Biochemist: The starting design is an 84-residue minibinder against cellulose synthase from Alcaligenaceae, possibly a single domain of it.

Target: MDATSSVISYLSGRQCAAQWKIFLLSTAQELADKFSAAELRTFMRRVGGRFARELPLPACATLDDIQLAMSQAWTRLDWGWVEITDQADHLHLQHYCAPLEAALGREALDWTPSFLEGVYQQWFEQLGASDRLQVTQVSDFDSIGGIGLRLGSPIAA

Starting binder: NSSEKISRYIAKVSLNIQKYLYLLRKLVRLEEELEESEDEEEEEELEEEIEKIEELMRKVERQYEEDMEKLIEEMKEAEREAER

How does it sit?

Structural biologist: Every structure and outcome here is a computed prediction, with nothing measured experimentally. On the binder's first helix, K12 and R25 form salt bridges with the target's D64 and D78. Binder L15 rests on target S71 and T75, K19 and L23 on W81, and Y22 on C97. On the second helix, E49, K52 and I53 gather around target I144, L56 lies against W81 and Y96, and K59 and Q63 engage E83.

Biochemist: What happens with K12H? That lysine pairs with target D64 and leans on L68.

Structural biologist: The candidate ranks worse, so K12 stays. Histidine hydrogen-bonds to D64 but loses the salt bridge and the L68 contact, probably because it is shorter and mostly uncharged.

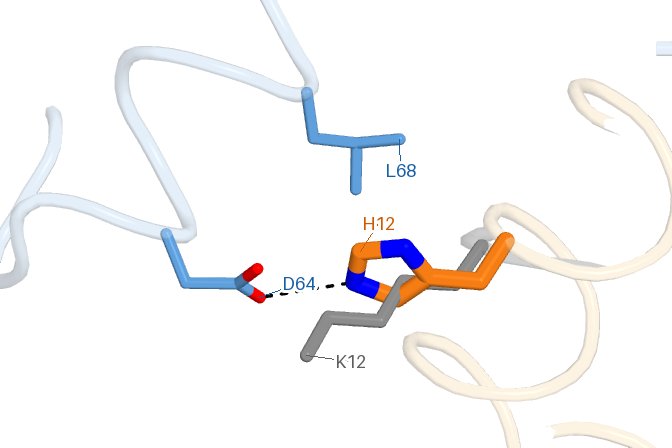
K12H beside target D64 and L68, with the old side chain gray, the new one orange and target residues blue. Each close-up shows one of several predicted models, with close polar atoms joined by dashes; the text goes by what most predictions agree on, which may be fewer bonds.

Biochemist: And L21E, at a first-helix position with no lasting target contact?

Structural biologist: It ranks better and becomes the current lead. The glutamate finds no steady partner either, though binder Q18 gains a hydrogen bond to target T75. The benefit may be indirect.

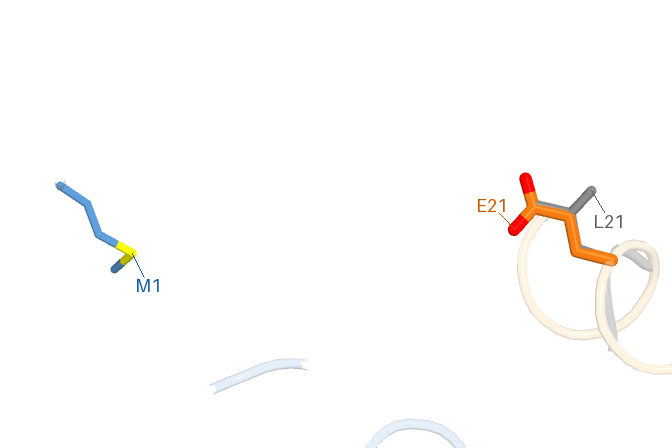
L21E, shown with target M1.

Biochemist: In the current lead, R25 just grazes target D78. What about R25K?

Structural biologist: The ranking hardly moves, and R25 remains. Lysine makes no persistent contact, suggesting that the glancing touch contributes little.

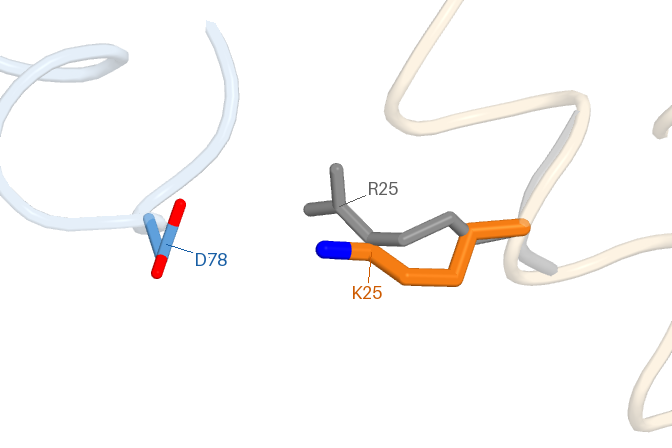
R25K, shown with target D78.

Biochemist: Suppose K19R comes with K59N. K19 lies on target W81, while K59 has a salt bridge to E83 and a hydrogen bond to Y96.

Structural biologist: That candidate ranks far worse and is dropped. It cannot be placed reliably on the target, so there are no new contacts to interpret, and either edit could be responsible.

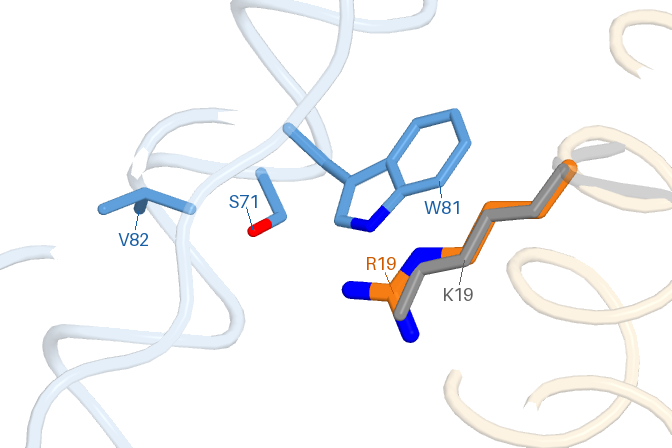
K19R laid onto the earlier design's pose, with target S71, W81 and V82.

Biochemist: E49K reverses a charge that sits against the target's loop residues S143 and I144. How does it fare?

Structural biologist: Better, so it joins L21E in the current lead. Lysine keeps both loop contacts but lies near target R106, another positive charge. The contacts don't explain the gain.

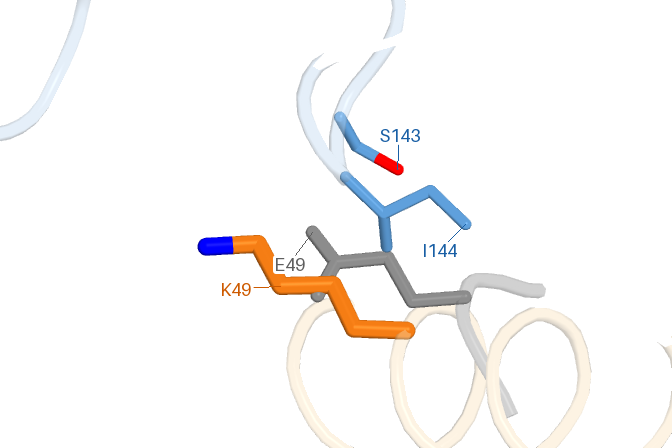
E49K beside target S143 and I144.

Biochemist: What about R8E with K59A? Binder R8, on the first helix, pairs with target D65, and K59 holds E83 and Y96.

Structural biologist: Together they rank worse, and neither is kept. E8 puts a negative charge near D65, and A59 has no steady partner. Binder A11 also loses target L68 and Q63 loses E83, although Y22 gains D78. Both repulsion and lost salt bridges are plausible causes, but their shares can't be separated.

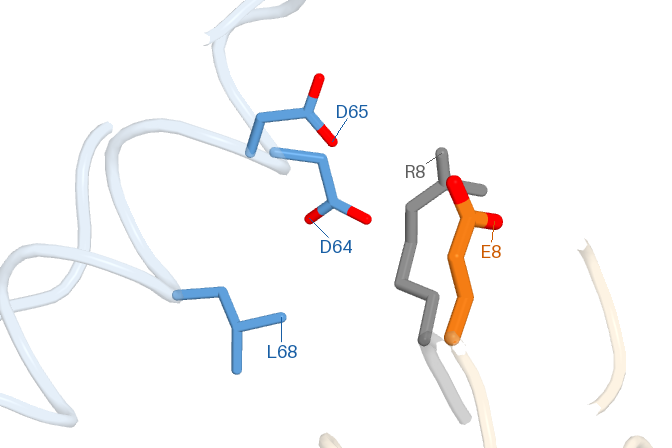
R8E with target D64, D65 and L68.

Biochemist: And K19I with K52N? K19 rests on target W81, while K52 hydrogen-bonds to S143 and touches I144.

Structural biologist: This ranks worse too, so both lysines stay. I19 contacts target T75 and W81, and N52 keeps I144 without the hydrogen bond. Binder L56 shifts from W81 to I144, and Y22 picks up D78. The lost bond or the thinner cover on W81 may matter, though neither edit is tested alone.

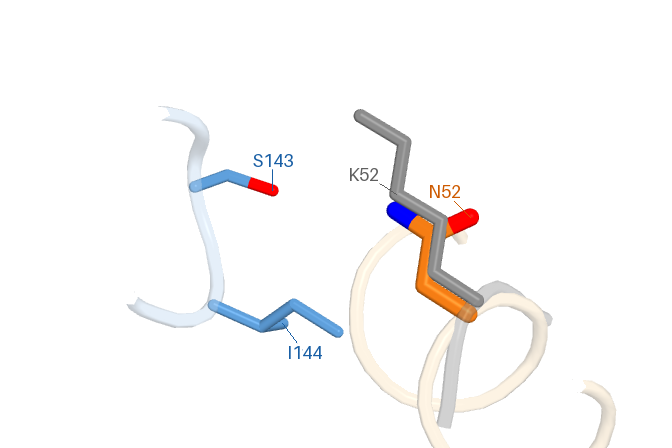
K52N beside target S143 and I144.

Biochemist: Binder A78, on the second helix, has no regular contact with the target. What does A78L do?

Structural biologist: It leaves the ranking about level and isn't adopted. Leucine is out of reach too, so its extra bulk presumably has nothing to work on.

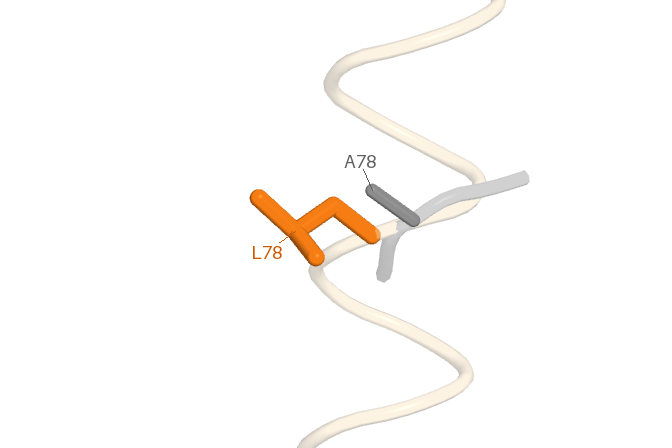
A78L, with no target residue near enough to draw.

Biochemist: How about I53F, where the isoleucine meets target I144?

Structural biologist: Again it ranks about the same, and I53 stays. Phenylalanine meets I144 as well, so either hydrophobic side chain seems to serve.

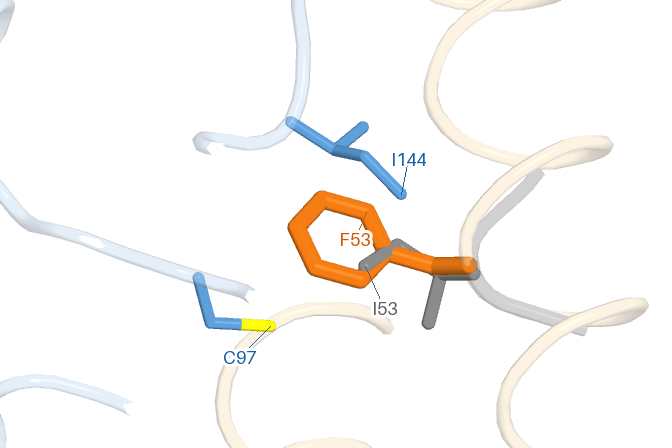
I53F with target C97 and I144.

Biochemist: Take Y22N with V28A, both on the first helix. Y22 lies against target C97, and V28 has no stable contact.

Structural biologist: The pair ranks better, and both enter the current lead. N22 hydrogen-bonds to the backbone of target T75 and rests against D78, while A28 stays unengaged. Binder L15 adds contacts with L68 and Q72, and Q18 settles against T75. The small amide may let the helix seat more closely, though V28A could contribute.

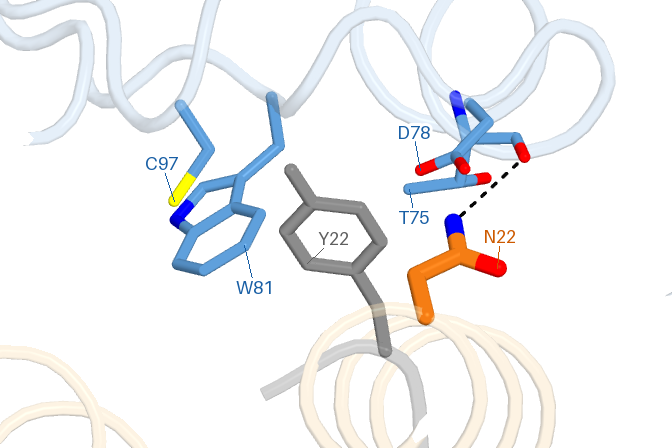
Y22N with target T75, D78, W81 and C97.

Biochemist: L15 now nestles among target L68, S71, Q72 and T75. What happens with L15Y?

Structural biologist: It ranks far worse, so leucine stays. Tyrosine retains L68 and S71 but loses Q72 and T75. Its long, rigid ring probably fits this patch of helix poorly.

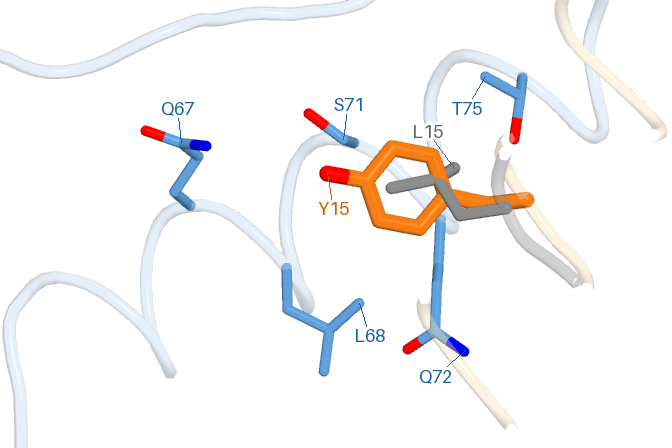
L15Y with target Q67, L68, S71, Q72 and T75.

Biochemist: And K52D, replacing the lysine that bonds to target S143 and touches I144?

Structural biologist: There is no real change in rank, and K52 is retained. Aspartate preserves both contacts, which suggests that charge matters little here.

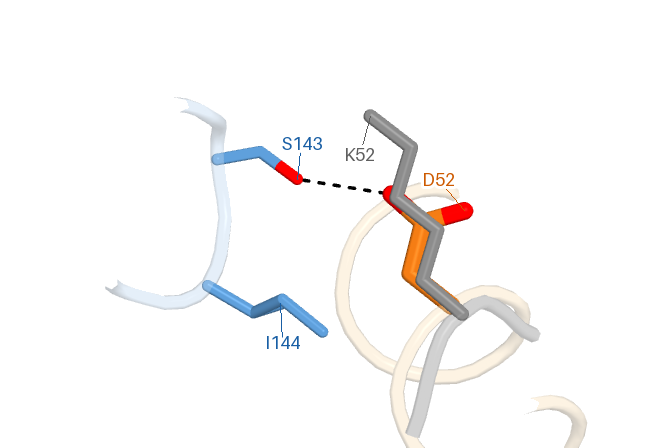
K52D beside target S143 and I144.

Biochemist: What of K12Q with L56F? K12 pairs with target D64, and L56 sits on W81 and Y96.

Structural biologist: The candidate ranks far worse and is set aside. Q12 has no lasting partner, and F56 leaves W81 to lie against Y96, C97 and I144. Binder V60 also loses W81, while K59 and Q63 lose their hydrogen bonds to Y96 and E83. The ring may displace the second helix, but the missing salt bridge could also be costly.

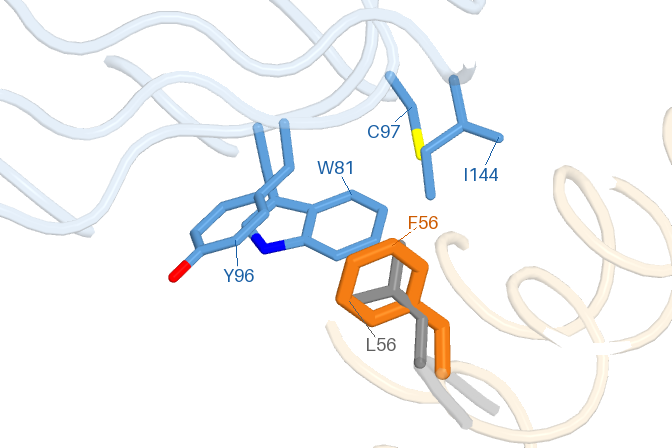
L56F with target W81, Y96, C97 and I144.

Biochemist: N22 bonds to the target's T75 backbone and touches D78. How does N22H compare?

Structural biologist: It ranks worse, leaving N22 in place. Histidine hydrogen-bonds to D78 and touches C97, but the backbone bond disappears. So do binder L15's contacts with L68 and Q72, and Q18's packing against T75. This single edit supports the idea that asparagine helps seat the helix.

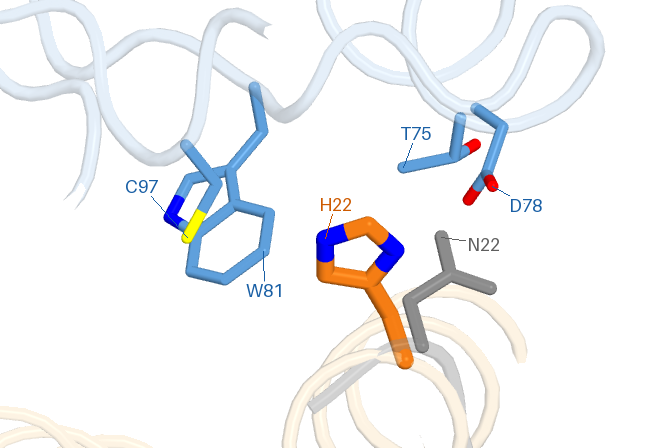
N22H with target T75, D78, W81 and C97.

Biochemist: What if N22L replaces that same asparagine, while K49E restores glutamate against target S143 and I144, near R106?

Structural biologist: The combination ranks worse, and the current lead stands. L22 touches target D78 and C97, but its side chain cannot hydrogen-bond. Binder L15 again loses L68 and Q72, Q18 trades packing for a hydrogen bond to T75, and K12 gains L68. E49 keeps its loop contacts but undoes an earlier favorable edit, so both changes may contribute.

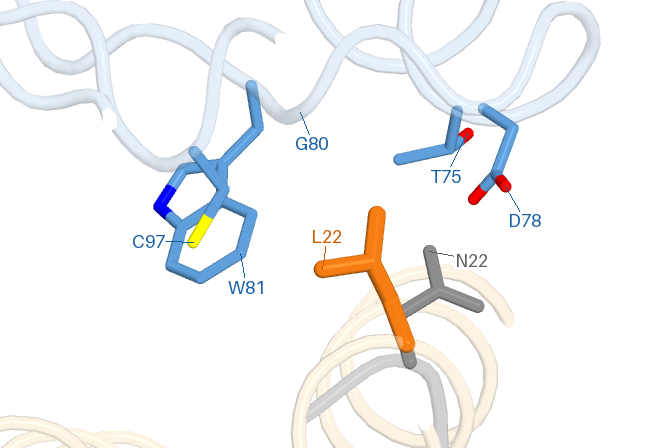
N22L with target T75, D78, G80, W81 and C97.

Biochemist: And A11G, where the first-helix alanine rests on target L68?

Structural biologist: It ranks about even and isn't carried forward. Glycine only brushes L68 and Q72, so the methyl group appears to add little.

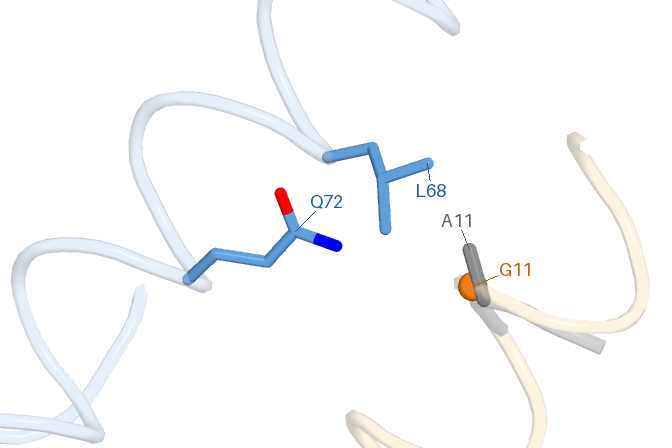
A11G with target L68 and Q72.

Biochemist: Which design comes out best overall?

Structural biologist: The one carrying L21E, Y22N, V28A and E49K. It ranks far better than the start, and its interface is predicted with confidence.

Its sequence: NSSEKISRYIAKVSLNIQKYENLLRKLARLEEELEESEDEEEEEELEEKIEKIEELMRKVERQYEEDMEKLIEEMKEAEREAER

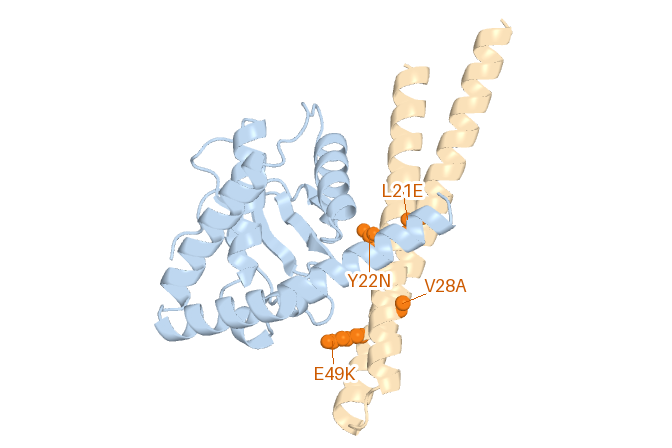
The whole final complex, with the target pale blue, the binder pale orange and side chains that differ from the start as orange spheres.

Biochemist: So what does this target want from a binder?

Structural biologist: The predictions favor a close fit along the target helix from L68 to T75, with leucine at binder position 15 and asparagine at 22 reaching the backbone. They favor covering target W81 with aliphatic chains from K19, L23, L56 and V60. Long, positive side chains at 8, 12 and 59 suit target D65, D64 and E83, with Q63 also bonding to E83. The evidence for 8, 19, 56 and 59 comes from paired edits, and 23, 60 and 63 are untested.

Glutamate at binder position 21 and lysine at 49 are favored for unclear reasons, while 11, 25, 53 and 78 tolerate the edits tried, and 52 accepts aspartate. The predictions argue against tyrosine at 15, histidine at 12 or 22 and, less certainly, leucine at 22, a ring at 56 or giving up the salt bridges at 8 and 59.